# Side-chain edits in an antibody Fv against an HTH cro/C1-type domain-containing protein

The target, an HTH cro/C1-type domain-containing protein, had the sequence: MTTKKKLPPIHPGEILRGEFMEPLELSANALARELGVTPTRVNEIANCKRNITADTALRLGRYFGTSAAFWMNLQQQFDIETAEDQLGDALAHIHPRAA

The starting antibody Fv had the sequence: VH: QVQLVQSGAEVKKPGASVKVSCKGSGYTFTKKYIHWVRQAPGQRLEWIGEIDPEDGETKYNQKFKGRVTLTVDISASTAYMELSSLRSEDTAVYYCARRRGKGRVITALDIWGQGTLVTVSS VL: DVVMTQSPLSLPVTPGEPASISCRSSQSADERFAFLGINWYLQKPGQSPQLLIYGAEIRYSGVPDRFSGSGSGTDFTLKISRVEAEDVGVYYCMQGFQLPLTFGQGTKVEIK

The site combined a hydrophobic patch on the target (Ile10, Ile15, Phe20, Phe70 and Leu74) with a polar border that included Glu14, Glu19, Gln77 and Glu81. Heavy-chain CDR-H3 lay along the stretch from target Ile10 to Pro23, while light-chain CDR-L1 and CDR-L2 covered the patch. Numbering is sequential along each chain, and residues without a heavy-chain or light-chain label belong to the target.

All structures and binding effects were model predictions, and experiments might show otherwise. Each design was made from, and compared with, the best one so far, termed the incumbent.

## Heavy-chain Thr107Val

The design carrying heavy-chain Thr107Val roughly matched the incumbent in predicted binding. Neither threonine nor the similarly sized valine held a steady target contact from this CDR-H3 position, although light-chain Phe35 gained packing on Phe70 and Leu74. The edit was not kept.

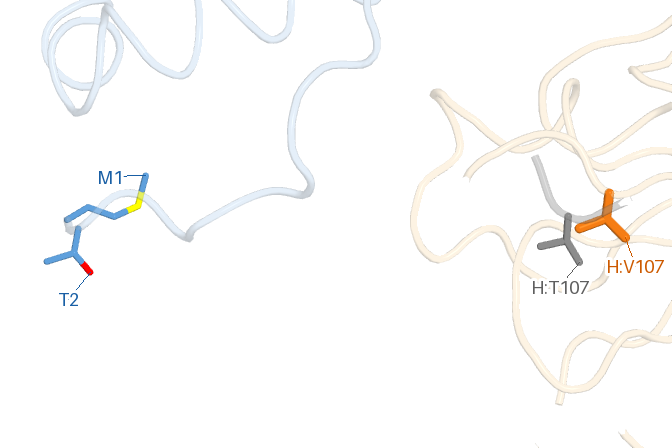
Heavy-chain Thr107Val, with the old side chain in gray, the new one in orange, and target Met1 and Thr2 in blue. These views use one predicted model apiece and draw its polar contacts as dashes; the description keeps to bonds found in a majority of the models.

## Light-chain Phe33Leu

When light-chain Phe33Leu was evaluated, the resulting Fv was predicted to bind far more tightly than the incumbent. Leucine preserved this CDR-L1 position's contacts with Ile10, Leu74 and Gln77 and also reached Ile15, suggesting that a branched aliphatic group fitted the patch better than a flat ring. Heavy-chain Arg104 also gained a backbone hydrogen bond to Glu19, though some CDR-H3 packing was lost. This design became the incumbent.

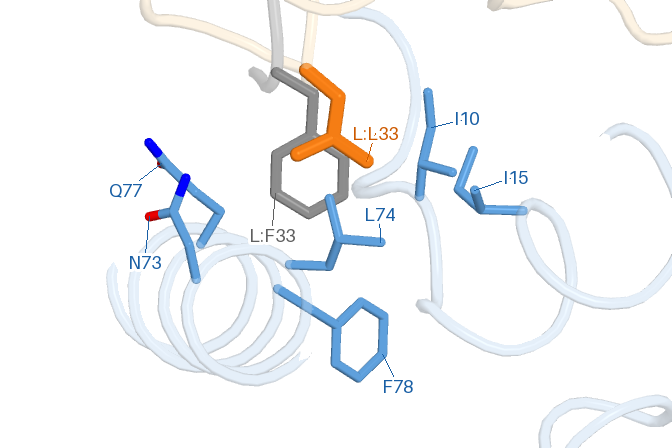
Light-chain Phe33Leu with target Ile10, Ile15, Leu74 and Gln77.

## Light-chain Phe35Trp

In the light-chain Phe35Trp variant, modelled recognition of the target improved over the incumbent. Phenylalanine had made no lasting contact from this CDR-L1 position, whereas tryptophan rested against Gln77, probably because the larger indole could span the gap. The edit was carried forward alongside light-chain Phe33Leu.

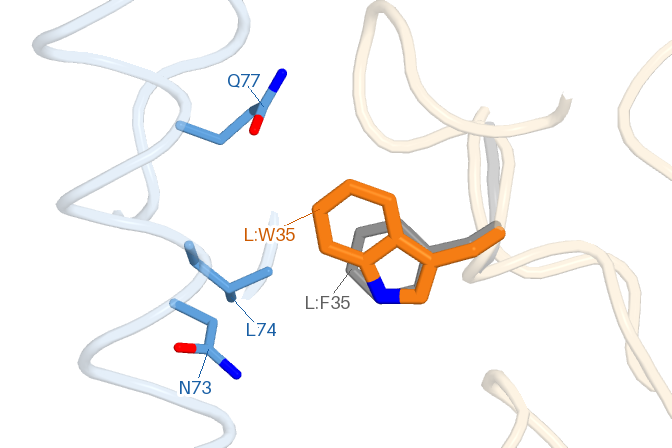
Light-chain Phe35Trp with target Asn73, Leu74 and Gln77.

## Light-chain Arg32His

Light-chain Arg32His was predicted to make the Fv a looser binder than the incumbent. The CDR-L1 arginine had formed salt bridges with Glu81 and Asp85, hydrogen-bonded to the Leu7 backbone and lain against Pro8 and Pro9. Histidine touched Leu7 and hydrogen-bonded to Glu81 but formed no salt bridge, as might be expected of a shorter, mostly neutral side chain.

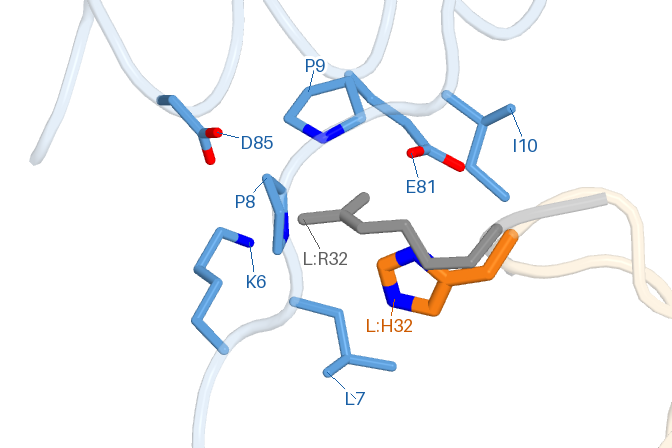
Light-chain Arg32His with target Leu7, Pro8, Pro9, Glu81 and Asp85.

## Light-chain Glu31Ser

For light-chain Glu31Ser, the predicted outcome was a large loss of affinity relative to the incumbent. The CDR-L1 glutamate had only grazed Gln77 and Glu81, and serine made no steady contact, so local interactions hardly explained the result. The Fv did shift on the target, however, and heavy-chain Arg104 and Val105 lost their backbone hydrogen bonds to Glu19.

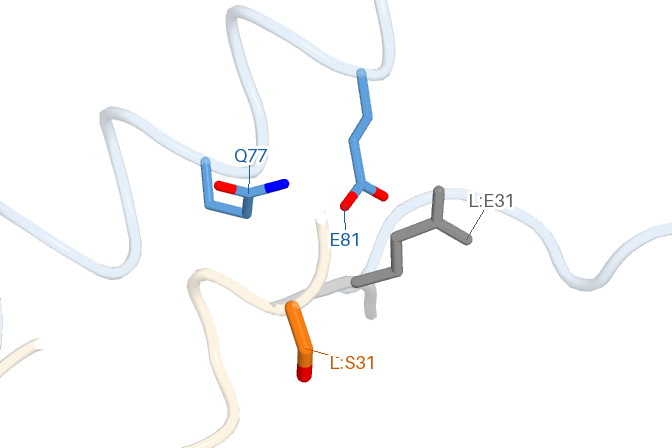
Light-chain Glu31Ser with target Gln77 and Glu81.

## Light-chain Arg32Ile

Light-chain Arg32Ile was expected to weaken the complex greatly compared with the incumbent. Arginine's salt bridges, hydrogen bonds and proline packing gave way to a glancing contact with Glu81. A short, apolar side chain seemed poorly suited to this acidic edge of the site, where histidine had at least offered hydrogen bonding.

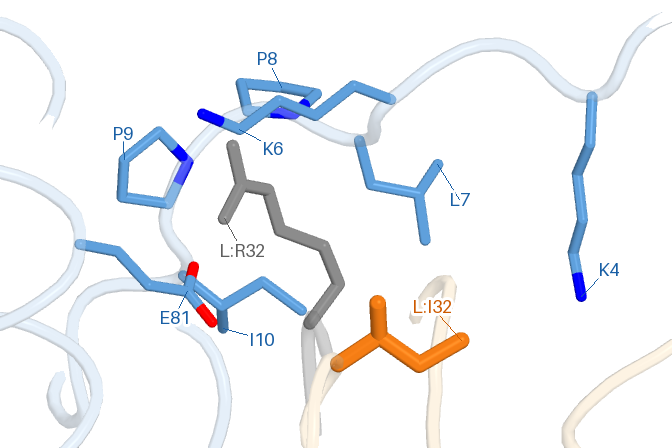
Light-chain Arg32Ile with target Leu7, Pro8, Pro9 and Glu81.

## Light-chain Leu36Trp

The design carrying light-chain Leu36Trp fell far short of the incumbent in predicted binding. The CDR-L1 leucine had nestled against Ile15, Phe70 and Leu74, yet tryptophan found no stable contact at all. The indole was probably too bulky for this part of the patch, although it had suited the neighbouring position.

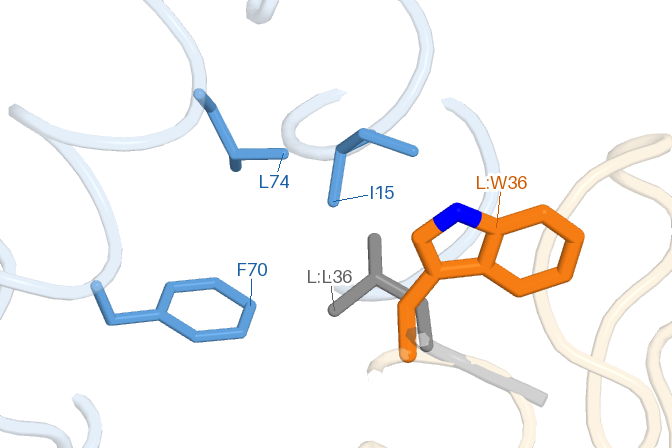
Light-chain Leu36Trp with target Ile15, Phe70 and Leu74.

## Light-chain Gly55Tyr

Evaluation of light-chain Gly55Tyr gave an Fv predicted to bind far more loosely than the incumbent. Where the CDR-L2 glycine had merely brushed Phe70, tyrosine pressed against Ile15, Glu19 and Phe70 and hydrogen-bonded to Glu19. Meanwhile, heavy-chain Arg104 and Val105 lost their backbone bonds to Glu19, and heavy-chain Lys32 lost its bond to the Pro23 backbone. The ring appeared to gain its contacts at the heavy chain's expense.

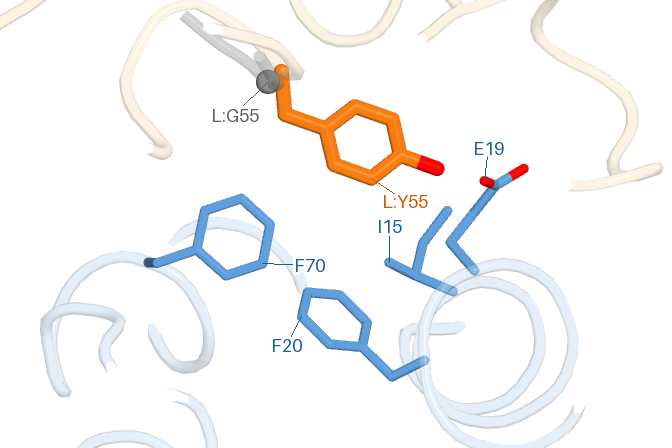
Light-chain Gly55Tyr with target Ile15, Glu19, Phe20 and Phe70.

## Light-chain Arg32Tyr

In the light-chain Arg32Tyr variant, computed recognition was far poorer than in the incumbent. Tyrosine lay against Pro9, Ile10, Gln77 and Glu81 and hydrogen-bonded to the Ile10 backbone, but the salt bridges disappeared, as did some CDR-H3 backbone bonds to Glu19. Together with histidine and isoleucine, it suggested that packing could not substitute for arginine's reach and charge.

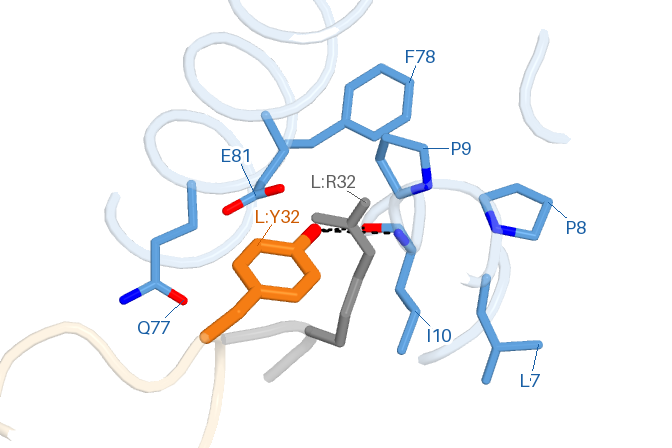
Light-chain Arg32Tyr with target Pro9, Ile10, Gln77 and Glu81.

## Heavy-chain Gly101Val

Heavy-chain Gly101Val was predicted to make the Fv a much looser binder than the incumbent. Valine turned a faint contact with Pro23 into packing, and heavy-chain Arg100 gained a salt bridge with Glu19, but heavy-chain Arg104 and Val105 lost their backbone bonds to that glutamate. A β-branched residue may have disfavoured a CDR-H3 conformation that glycine allowed.

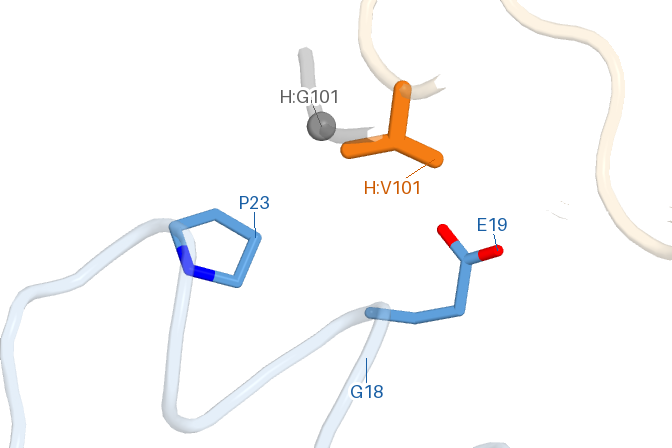
Heavy-chain Gly101Val with target Gly18, Glu19 and Pro23.

## Light-chain Gly55Ile

For light-chain Gly55Ile, the prediction was a loss of affinity against the incumbent. Isoleucine added packing on Glu19 and Phe70, but the Fv moved, and the heavy chain gave up contacts with Ile15, Glu19 and Pro23. As with tyrosine, the likely reading was that the incumbent's arrangement left little room for a bulky side chain here.

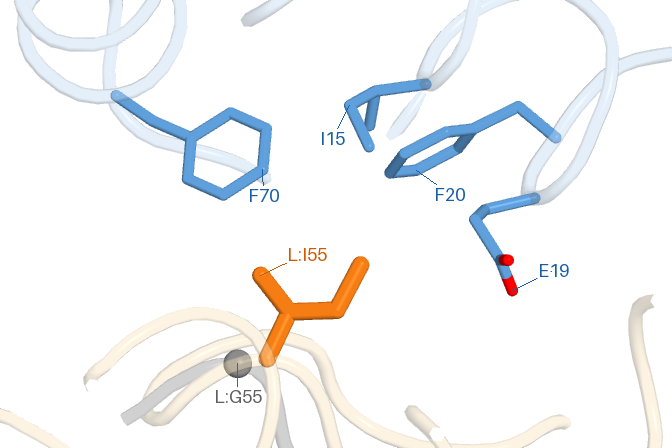
Light-chain Gly55Ile with target Ile15, Glu19, Phe20 and Phe70.

## Heavy-chain Ile106Leu

Heavy-chain Ile106Leu was expected to weaken the complex relative to the incumbent. Leucine kept this CDR-H3 position's backbone bond and packing with Glu19 and also reached Phe20, while heavy-chain Val105 lost its contact with Ile15. The altered branching may have displaced that neighbour, though the exchange of contacts did not clearly account for the decline.

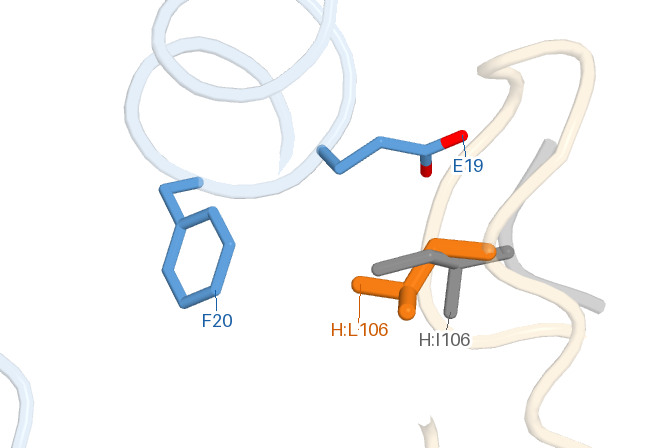
Heavy-chain Ile106Leu with target Glu19 and Phe20.

## Light-chain Glu31Asp

The design carrying light-chain Glu31Asp underperformed the incumbent in predicted binding by a wide margin. Aspartate kept the charge but lost the faint contacts with Gln77 and Glu81. Backbone bonds also vanished from light-chain Asp30 to Gln77 and from heavy-chain Arg104 and Val105 to Glu19. Read alongside serine, this hinted that glutamate's length mattered indirectly, perhaps by supporting the shape of CDR-L1.

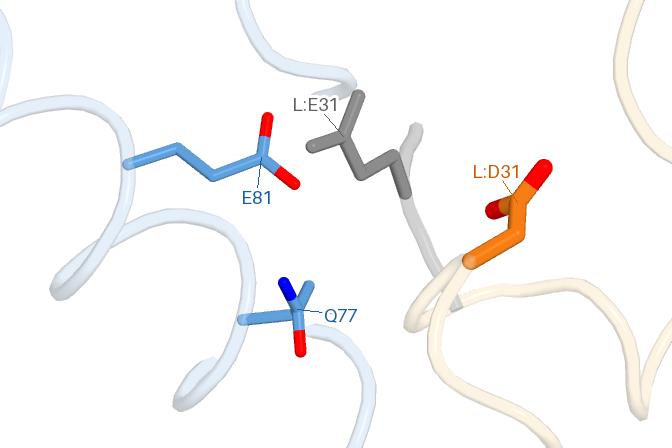
Light-chain Glu31Asp with target Gln77 and Glu81.

## Heavy-chain Gly103Asn

When heavy-chain Gly103Asn was evaluated, the Fv was modelled as a far looser binder than the incumbent. Glycine had skimmed Gly18 and Glu19. Asparagine leaned on Glu19, but heavy-chain Arg104 and Val105 lost their backbone bonds to it. This CDR-H3 glycine, too, probably helped the loop present its main chain to the target helix.

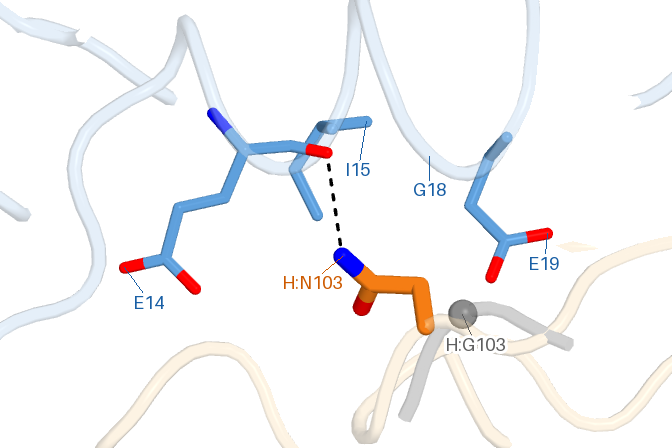
Heavy-chain Gly103Asn with target Glu14, Ile15, Gly18 and Glu19.

## Heavy-chain Val105Tyr

In the heavy-chain Val105Tyr variant, predicted recognition was greatly improved over the incumbent. Tyrosine retained valine's contact with Ile15 and backbone bond to Glu19, extended the packing to Ile10 and Glu19, and hydrogen-bonded to Glu14. A ring tipped with a hydroxyl plausibly suited this boundary between apolar and acidic surface, outweighing losses that included the salt bridge from heavy-chain Arg104 to Glu14. This design became the incumbent.

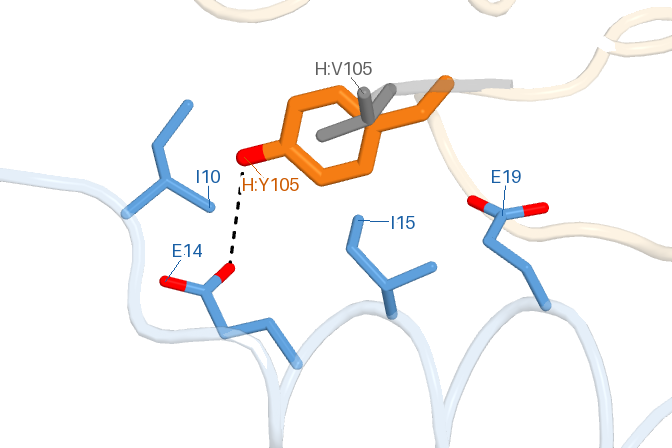
Heavy-chain Val105Tyr with target Ile10, Glu14, Ile15 and Glu19.

## Light-chain Leu36Val

Light-chain Leu36Val was predicted to make the Fv a far looser binder than the incumbent. Leucine had bridged Ile15 and Phe70, whereas the shorter valine reached only Phe70, and heavy-chain Tyr105 lost its packing on Glu19. Since tryptophan had also fared badly, the position appeared to tolerate only a narrow range of sizes.

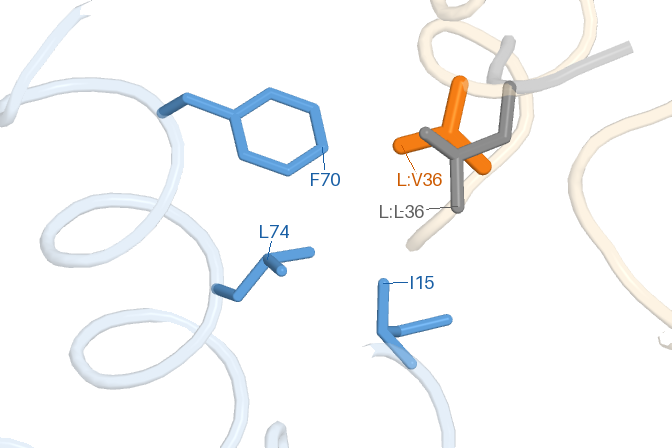
Light-chain Leu36Val with target Ile15, Phe70 and Leu74.

## Light-chain Phe33Leu and Phe35Trp with heavy-chain Val105Tyr

The best design overall combined these edits and was predicted to bind far better than the starting Fv. Its sequence was: VH: QVQLVQSGAEVKKPGASVKVSCKGSGYTFTKKYIHWVRQAPGQRLEWIGEIDPEDGETKYNQKFKGRVTLTVDISASTAYMELSSLRSEDTAVYYCARRRGKGRYITALDIWGQGTLVTVSS VL: DVVMTQSPLSLPVTPGEPASISCRSSQSADERLAWLGINWYLQKPGQSPQLLIYGAEIRYSGVPDRFSGSGSGTDFTLKISRVEAEDVGVYYCMQGFQLPLTFGQGTKVEIK

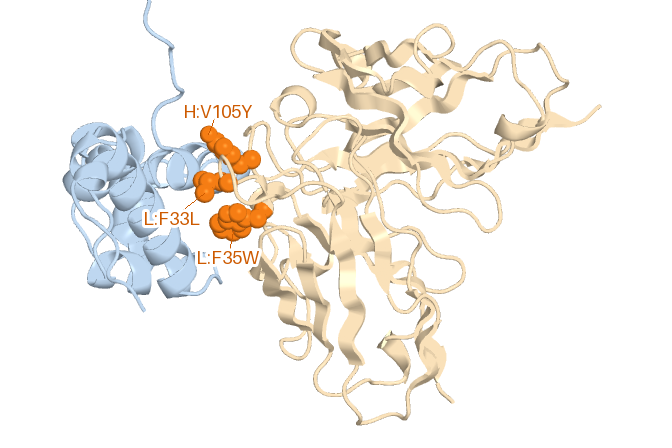
The whole final complex, with the target in pale blue, the binder in pale orange and the side chains that differ from the start as orange spheres.

The predictions favoured a close fit over the hydrophobic patch. Light-chain Leu33 and Leu36 supplied medium-sized aliphatic groups that together covered Ile10, Ile15, Phe70 and Leu74. Light-chain Trp35 added a large ring, which in the final complex lay on Phe70 and Leu74, and light-chain Glu57 and Ile58 also met Phe70. Beside Glu14, the preferred side chain was an aromatic able to hydrogen-bond, heavy-chain Tyr105.

They also favoured preserving the hydrogen bonds from heavy-chain Arg100, Arg104, Tyr105 and Ile106 to Glu19, and from heavy-chain Lys32 to Pro23. Light-chain Glu31 and heavy-chain Ile106 were preferred even to close chemical relatives. Light-chain Arg32 outranked every replacement tried, although in the final complex it lay along Leu7, Pro8 and Ile10 without its earlier salt bridges, so charge may not have been its only contribution.

The changes to avoid, on these predictions, were resizing light-chain Leu36 and adding bulk at light-chain Gly55 or heavy-chain Gly101 and Gly103. At those glycines, every new side chain gained local contact while disturbing the CDR-H3 backbone bonds to Glu19, and predicted binding fell.